The target is a PhiE125 gp8 family phage protein from Sphingomonas, and the binder is a 73-residue minibinder.

Target sequence: MAITIRATAPLDAGAVLPDALVAQQLRRDSDDDMALVNSHRLAALRWIEKHVAVSLQRRGWMVRLDGFSAMLRLPVSPVATVDKVTYLDGFGAAIDAAGLWRLSDNLLVPGPAQVWPATLVGPGAVTIEFTAGYVDVRNEAPNLTTSALMMIQHLYDGGNLDALPPAIGMLLDLDRVPVMG

Starting binder, the first baseline: SAFTFADFEALLDEVPDIAVFFINDGDDPLVSVTVPKDDDPDGDEWVIYEMSIADLTDDELELVREEYRRTFR

The predicted pose of the binder on its target:
Amino acid sequence: MAITIRATAPLDAGAVLPDALVAQQLRRDSDDDMALVNSHRLAALRWIEKHVAVSLQRRGWMVRLDGFSAMLRLPVSPVATVDKVTYLDGFGAAIDAAGLWRLSDNLLVPGPAQVWPATLVGPGAVTIEFTAGYVDVRNEAPNLTTSALMMIQHLYDGGNLDALPPAIGMLLDLDRVPVMG
Amino acid sequence: SAFTFADFEALLDEVPDIAVFFINDGDDPLVSVTVPKDDDPDGDEWVIYEMSIADLTDDELELVREEYRRTFR
């Protein structure tokens, strides 16, 4: 099942990684080239959110799915709240699923004594608006901010995002997944 | 319906800019496959597909790991 994802509010890159921290990473003493550095910072942070499935700043998100499932894992963590669940019924009318669901950690499940309703057959029949992300990612997940700083350095040195150093992958814990079987 | 390894292979053939990552989300580790959305000129939306590592054979998992390694050199 395909999951379409969008943040409903922009990322404030300077709040997530302040200018002074980026300058310290790059061993710079001044504010020269800040337009380039700011572009690399934003690119690194957006890359992490997209490819690691995290929100670096607590804000609104929206996902669209083709239908409900018994236990629906929200794809951007950490989840704070689910704000609205909407579905298209068999006639294509938009229905608010209020009272039919509950949030258990990052799982959206039917509420007590509830079942998921039938939806229109086709893409995008379910929309979930939720709030996700760290309040202070530098304290809550320092591996992510260290990774972002290393990515900024990599871009600043003339690298690109499709050929990242392996050390960044190790910090993002992407190599820790157990081998099954 | 569930996203399978056959679906993953089809995406590799069809979409040149996919990204593959592993998500250690509790007790069910996942492969996340991220693709750009065609109608998104600002890059604000993307599409993901997920498959459980428990549903992959060892050979299939190794092919997924090789695709992940293409991102990190």

Every structure and every binding outcome here is computed from models of the target and binder together; none is a laboratory measurement.

## Trial 1: W46F, R65Y, Y68F

What happens when binder Trp46, in the third strand, becomes Phe, while Arg65 and Tyr68 in the second helix become Tyr and Phe?

Prediction: with W46F, R65Y and Y68F together, the modelled interface deteriorates greatly, and the baseline stands. In the baseline, Trp46 pairs backbone to backbone with target Ile5 and covers Ile5, Lys50 and Trp61. Tyr68 hydrogen-bonds to target Asp175, while Arg65 only grazes Val177 and Pro178. The variant's placement is too uncertain to read new contacts. One possible cost is size: Phe46 offers less surface than Trp. The trial cannot separate the three mutations.

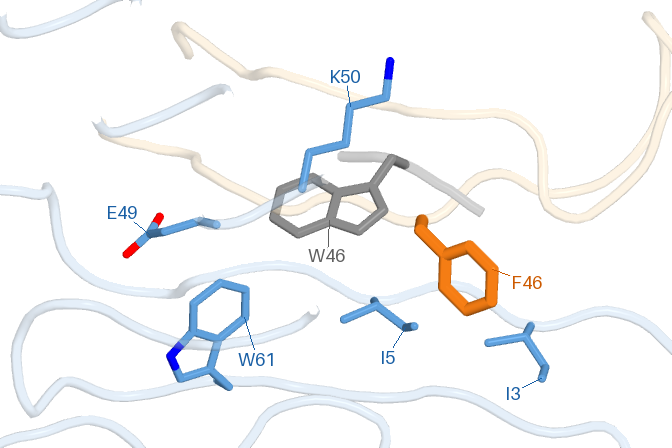
W46F, with the old side chain in gray, the new one in orange and target residues Ile3, Ile5, Glu49, Lys50 and Trp61 in blue. Each close-up shows one of several predicted models, with close polar atoms joined by dashes; the discussion ignores those that don't recur across predictions.

## Trial 2: E45N, E50K, T71V

Glu45 and Glu50 sit in the binder's third strand, and Thr71 in the loop after its last helix. Can they become Asn, Lys and Val?

Prediction: the modelled interface deteriorates under E45N, E50K and T71V, so the baseline is unchanged. Val71 keeps the backbone pairing with target Leu164 and adds contact with Trp47 and Asp162. Asn45 still lies against target Arg6, as Glu45 does, but without the negative charge that suits an arginine, which may be part of the cost. Binder Lys50 loses even the slight touch Glu50 has with target Pro75. Which mutation matters most is unresolved.

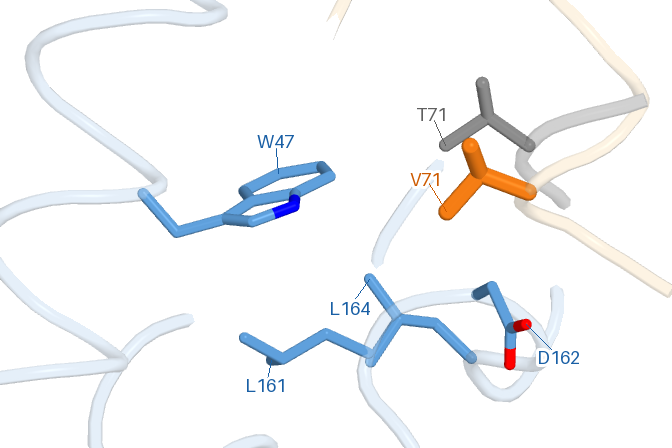
T71V beside target residues Trp47, Leu161, Asp162 and Leu164.

## Trial 3: G43D, Y49W, D58L

Does the binder gain from Asp at loop position 43, a larger aromatic at strand position 49, and Leu in place of Asp58 on the second helix?

Prediction: no; with G43D, Y49W and D58L the modelled interface deteriorates, and the baseline remains. Trp49 still rests against target Ala2, just as Tyr49 does. Gly43 gives up its backbone hydrogen bond to target Arg46, and Asp43 has only a slight contact with Lys50. Position 58 makes no steady contact before or after. These contacts do not single out a cause.

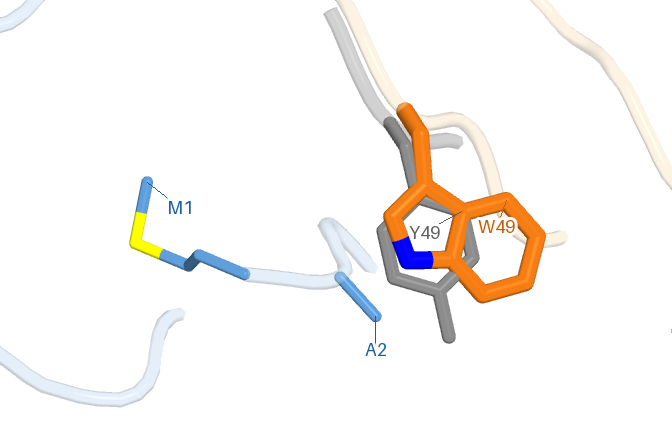
Y49W beside target residues Met1 and Ala2.

## Trial 4: R73Q

Binder Arg73 is the last residue of the chain. Does it matter if its charged side chain becomes the neutral Gln?

Prediction: hardly; R73Q leaves the modelled interface about as good as before, and the baseline is kept. Both residues pair with target Leu164 through the backbone. Since that link does not depend on the side chain, it probably explains the tolerance. Nearby, Tyr68 exchanges its contacts with target Leu174 and Asp175 for a hydrogen bond to Asp173, with no clear net effect.

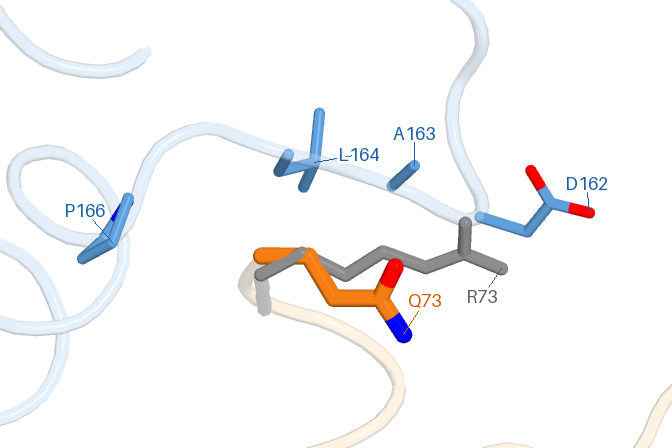
R73Q beside target residues Asp162, Ala163, Leu164 and Pro166.

## Trial 5: F3K, D42L, Y49F

What if Phe3 and Asp42, both in binder loops, become Lys and Leu, and strand residue Tyr49 becomes Phe?

Prediction: the modelled interface deteriorates greatly with F3K, D42L and Y49F, and the baseline holds. Before the change, Phe3 lightly touches target Met1, Asp42 lightly touches Arg46, and Tyr49 rests against Ala2. The model finds no dependable placement for the variant, so its new contacts cannot be judged. Replacing Asp42 removes a negative charge near a target arginine, a plausible but unisolated part of the loss.

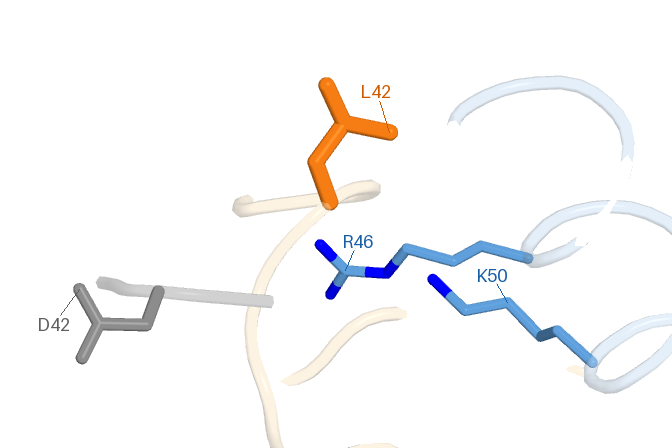
D42L, with the variant laid onto the baseline's pose, beside target residues Arg46 and Lys50.

## Trial 6: G43D, Y68R, T71H

Asp returns at position 43, now with Arg at helix position 68 and His at loop position 71. How does this set compare with the starting binder?

Prediction: the modelled interface improves with G43D, Y68R and T71H, and all three carry forward into a new baseline. Thr71 has only its backbone pairing with target Leu164. His71 keeps that, adds pairing with Ala163, lies against Trp47, and hydrogen-bonds to Asp162 and to the backbone of Leu161. A side chain both aromatic and polar plausibly suits this mixed spot. Arg68 stays against Leu174 and hydrogen-bonds to its backbone, but gives up Tyr68's contacts with Asp175. Asp43 loses Gly43's backbone hydrogen bond to Arg46. The gain belongs to the set.

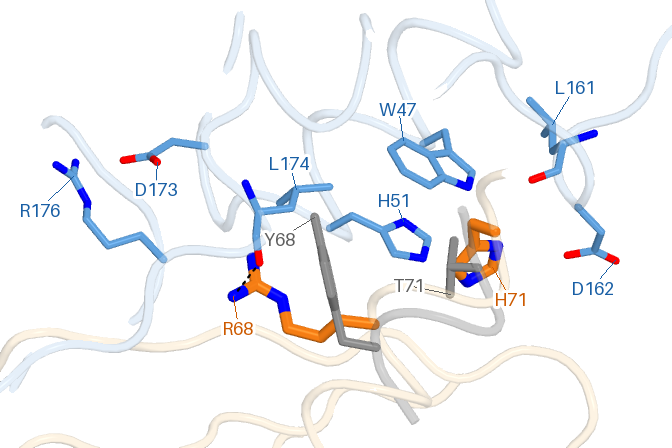
T71H and Y68R beside target residues Trp47, His51, Leu161, Asp162, Asp173, Leu174 and Arg176.

## Trial 7: F21V

Would a smaller nonpolar side chain do better than Phe at position 21, in the binder's first strand?

Prediction: yes; F21V alone improves the modelled interface and joins the baseline. Phe21 lies against target Val52 and Ala53, whereas Val21 lies against His51 and Ala53. The smaller side chain may simply fit this area better while staying nonpolar. The contact lists are so alike that they do not prove it.

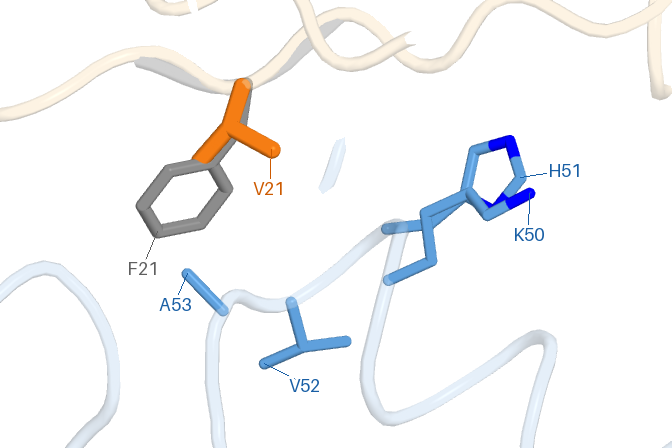
F21V beside target residues Lys50, His51, Val52 and Ala53.

## Trial 8: N24K, W46I, V47M, L61I

Can Ile replace the aromatic Trp46 while loop residue Asn24 becomes Lys, strand residue Val47 becomes Met, and helix residue Leu61 becomes Ile?

Prediction: N24K, W46I, V47M and L61I together make the modelled interface deteriorate greatly, and the baseline stays. Ile46 keeps the backbone pairing and side-chain contact with target Ile5, but loses Trp46's contacts with Arg46, Glu49, Lys50 and Trp61. The smaller, non-aromatic side chain probably covers too little here. Met47 gains contact with Thr4, yet Lys24 loses its hold on Pro178 and Ile61 loses Val177, so the blame is shared.

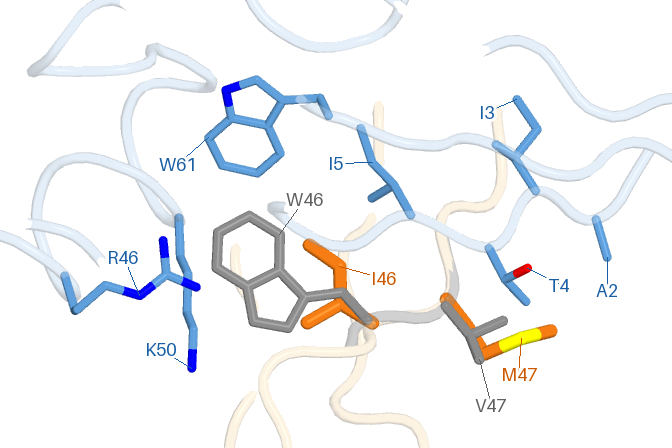
W46I and V47M beside target residues Ala2, Ile3, Thr4, Ile5, Arg46, Lys50 and Trp61.

## Trial 9: R73Q

Does the end-of-chain swap from Arg to Gln behave differently on the updated baseline?

Prediction: no; with R73Q the modelled interface is again essentially unchanged, and the baseline keeps Arg73. Either residue rests against target Ala163 and pairs through its backbone with Leu164. The side chain's charge seems to matter little here. Binder Trp46 loses its contact with target Trp61, without a visible change in outcome.

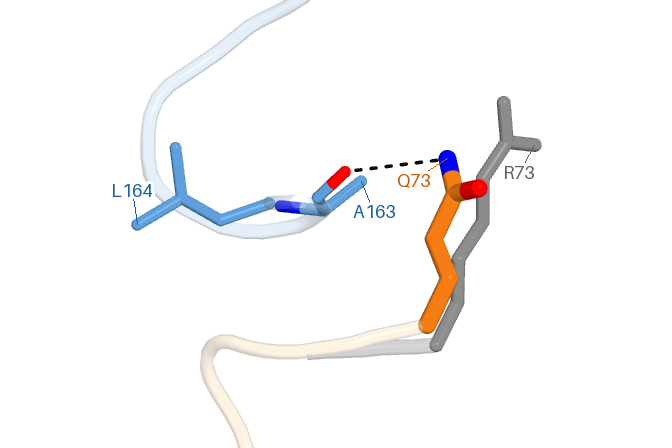
R73Q beside target residues Ala163 and Leu164.

## Trial 10: A19G, I53L, R65Q, R70L

How does the binder take Gly at strand position 19, Leu at loop position 53, and Gln and Leu at helix positions 65 and 70?

Prediction: badly; under A19G, I53L, R65Q and R70L the modelled interface deteriorates greatly, and the baseline is retained. Gly19 has no side chain to cover target Lys50 and His51 as Ala19 does, a likely contributor. Leu53 shifts from Pro178 to Met180, Gln65 still meets Val177, and position 70 touches Asp162 only lightly either way. His71 also loses its hydrogen bond to Asp162. These modest changes do not fully explain so large a drop.

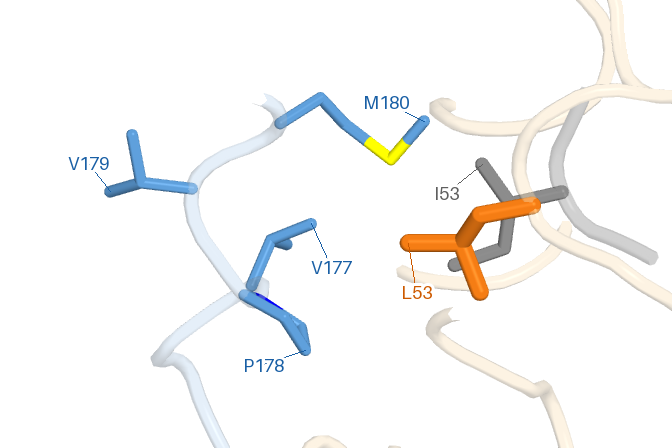
I53L beside target residues Val177, Pro178, Val179 and Met180.

## Trial 11: P36N, D44E, I48V, R73Q

What follows from Asn at position 36 in the second strand, Glu at loop position 44, Val at strand position 48, and Gln at the chain's end?

Prediction: the modelled interface improves with P36N, D44E, I48V and R73Q, and all four enter the new baseline. Pro36 touches nothing steadily, while Asn36 hydrogen-bonds to target Lys50. Asp44 has only slight contacts; Glu44 forms salt bridges with Arg46 and Arg59, perhaps because its side chain is longer, though it also sits near the like-charged Glu49. Val48 keeps its backbone pairing with Ile3 but drops Ile5. R73Q alone changes little on this same baseline, so the gain probably lies with the other mutations, which are not separated.

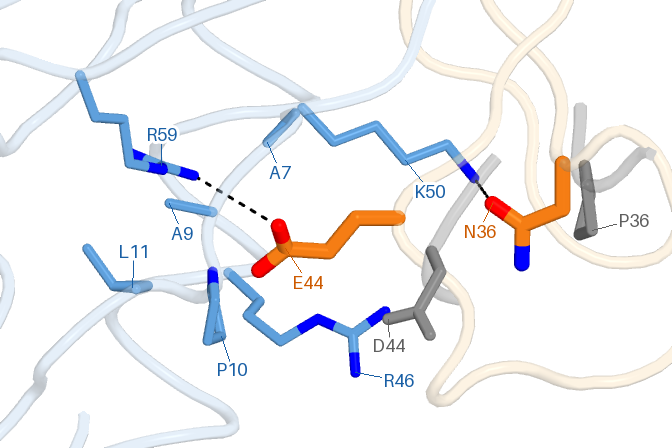
D44E and P36N beside target residues Ala7, Ala9, Pro10, Leu11, Arg46, Lys50 and Arg59.

## Trial 12: V21P, D25P, E45D, Q73R

Can Pro stand at strand position 21 and loop position 25, with Asp at strand position 45 and Arg restored at position 73?

Prediction: the modelled interface deteriorates greatly with V21P, D25P, E45D and Q73R, leaving the baseline in place. The binder shifts on the target. Pro21 loses Val21's contacts with Val52 and Ala53, and Pro25 loses Asp25's salt bridge with target Arg73. Asp45 does gain a salt bridge with Arg6, but that does not rescue the set. An uncharged Pro25 cannot replace the lost charge pair, one likely factor among several.

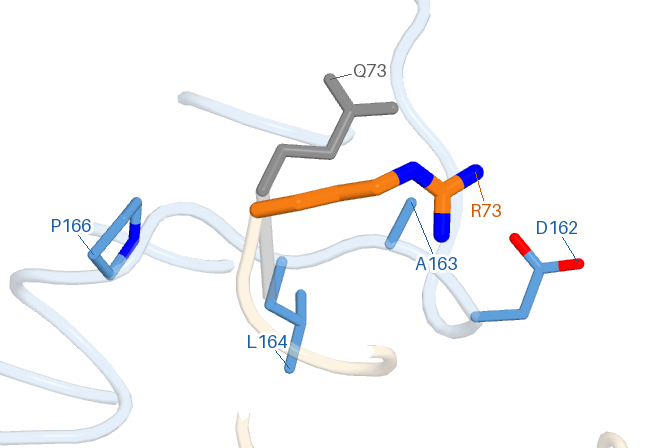
Q73R beside target residues Asp162, Ala163, Leu164 and Pro166.

## Trial 13: A19T, D25L, P41V, R69K

Is Leu acceptable at loop position 25, alongside Thr at strand position 19, Val at loop position 41 and Lys at helix position 69?

Prediction: A19T, D25L, P41V and R69K make the modelled interface deteriorate greatly, and the baseline persists. Leu25 still lies against target Arg73 but cannot form Asp25's salt bridge, a probable part of the loss. Thr19 keeps Ala19's contacts with Lys50 and His51, yet nearby Asp17 loses its bonds to both. Positions 41 and 69 give up only slight contacts.

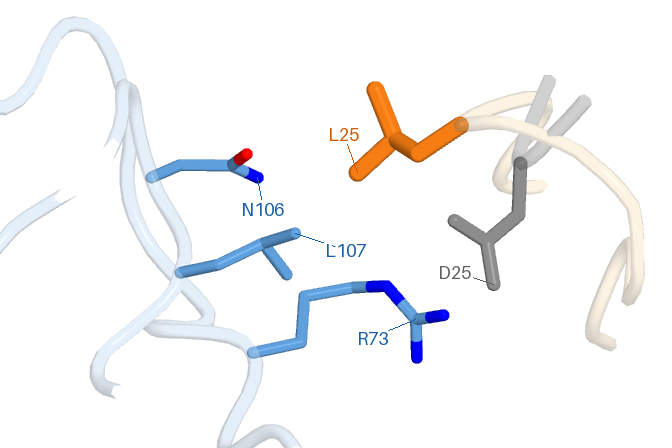
D25L beside target residues Arg73, Asn106 and Leu107.

## Trial 14: E50D

Glu50 sits in the binder's third strand. What does shortening it to Asp do while keeping the negative charge?

Prediction: very little; E50D leaves the modelled interface about the same, and the baseline keeps Glu50. Glu50 only brushes target Arg73, whereas Asp50 forms a salt bridge with it. Meanwhile, Asp25 loses its own salt bridge with that arginine. Exchanging one charge pair for another plausibly explains the even result.

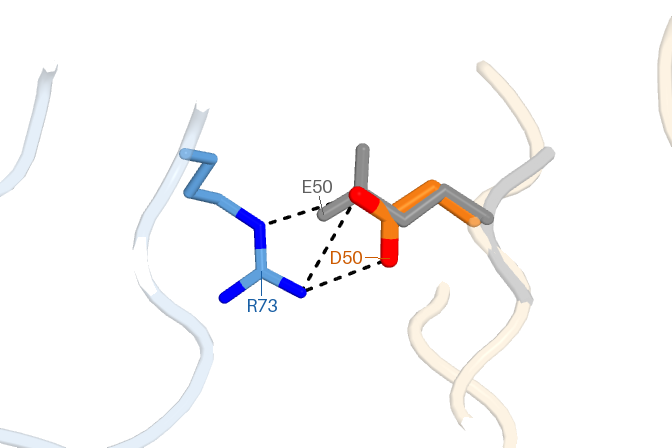
E50D beside target residue Arg73.

## Trial 15: E44M

Can a long nonpolar side chain take over from Glu44 in the loop before the binder's third strand?

Prediction: E44M makes the modelled interface deteriorate, and the baseline is not replaced. Met44 gains backbone pairing with target Ala7 and contact with Thr8, Ala9 and Pro10. It gives up Glu44's salt bridges with Arg46 and Arg59, and Asp17 loses its bonds to Lys50 and His51. Uncharged Met cannot answer two arginines, which probably outweighs the new contacts, even though Asp43 picks up a salt bridge with Arg46.

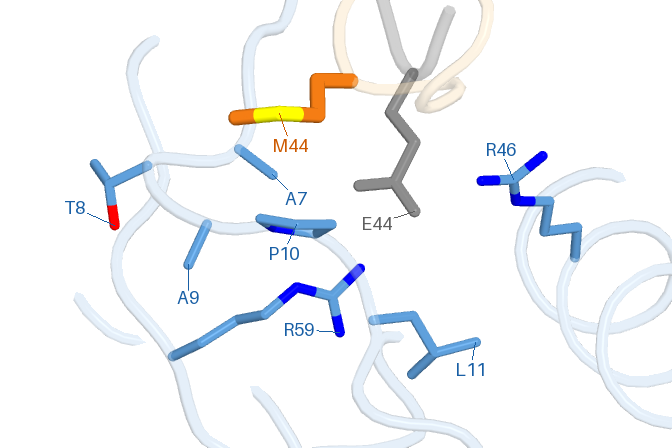
E44M beside target residues Ala7, Thr8, Ala9, Pro10, Leu11, Arg46 and Arg59.

## The best design

The best design is the baseline set in trial 11. It carries F21V, P36N, G43D, D44E, I48V, Y68R, T71H and R73Q, and its modelled interface is far better than the starting binder's.

Final binder: SAFTFADFEALLDEVPDIAVVFINDGDDPLVSVTVNKDDDPDDEEWVVYEMSIADLTDDELELVREERRRHFQ

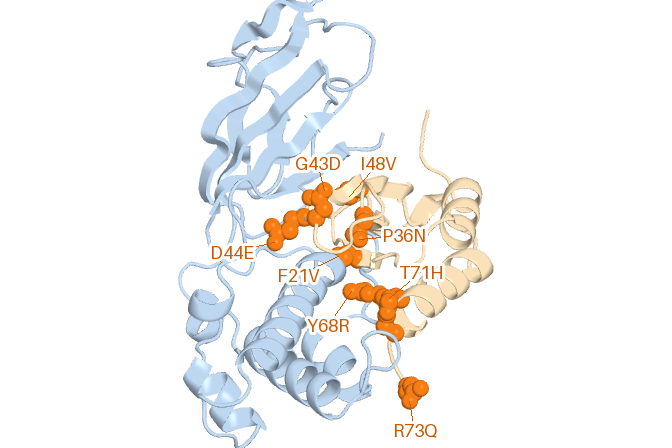
The whole final complex, with the target in pale blue, the binder in pale orange and the side chains that differ from the start as orange spheres.

## What this target wants from a binder

The predictions favor a broad aromatic at binder position 46, where Trp covers target Ile5, Lys50 and Trp61; both smaller replacements appear in sets that fall far behind. At position 21 they favor a compact nonpolar side chain: Val beats Phe on its own, while Pro appears only in a failing set.

Negative charge suits the target's basic patches. Glu44 faces Arg46 and Arg59, and losing it alone is costly. Asp25 faces Arg73, and both sets that remove it do much worse, though other mutations accompany it. At position 50, Glu and Asp serve equally well.

At position 71, the predictions favor His, which can both stack contacts on Trp47 and hydrogen-bond near Leu161 and Asp162. Arg68, beside Leu174, arrives in the same successful set, so their shares are unknown. Asn36 looks useful near Lys50 but is also untested alone. Ala19 is best left in place, since both sets that change it fare badly. Position 73 tolerates Arg or Gln because its backbone does the pairing.

The main things to avoid are uncharged side chains opposite the target's arginines, and shrinking Trp46.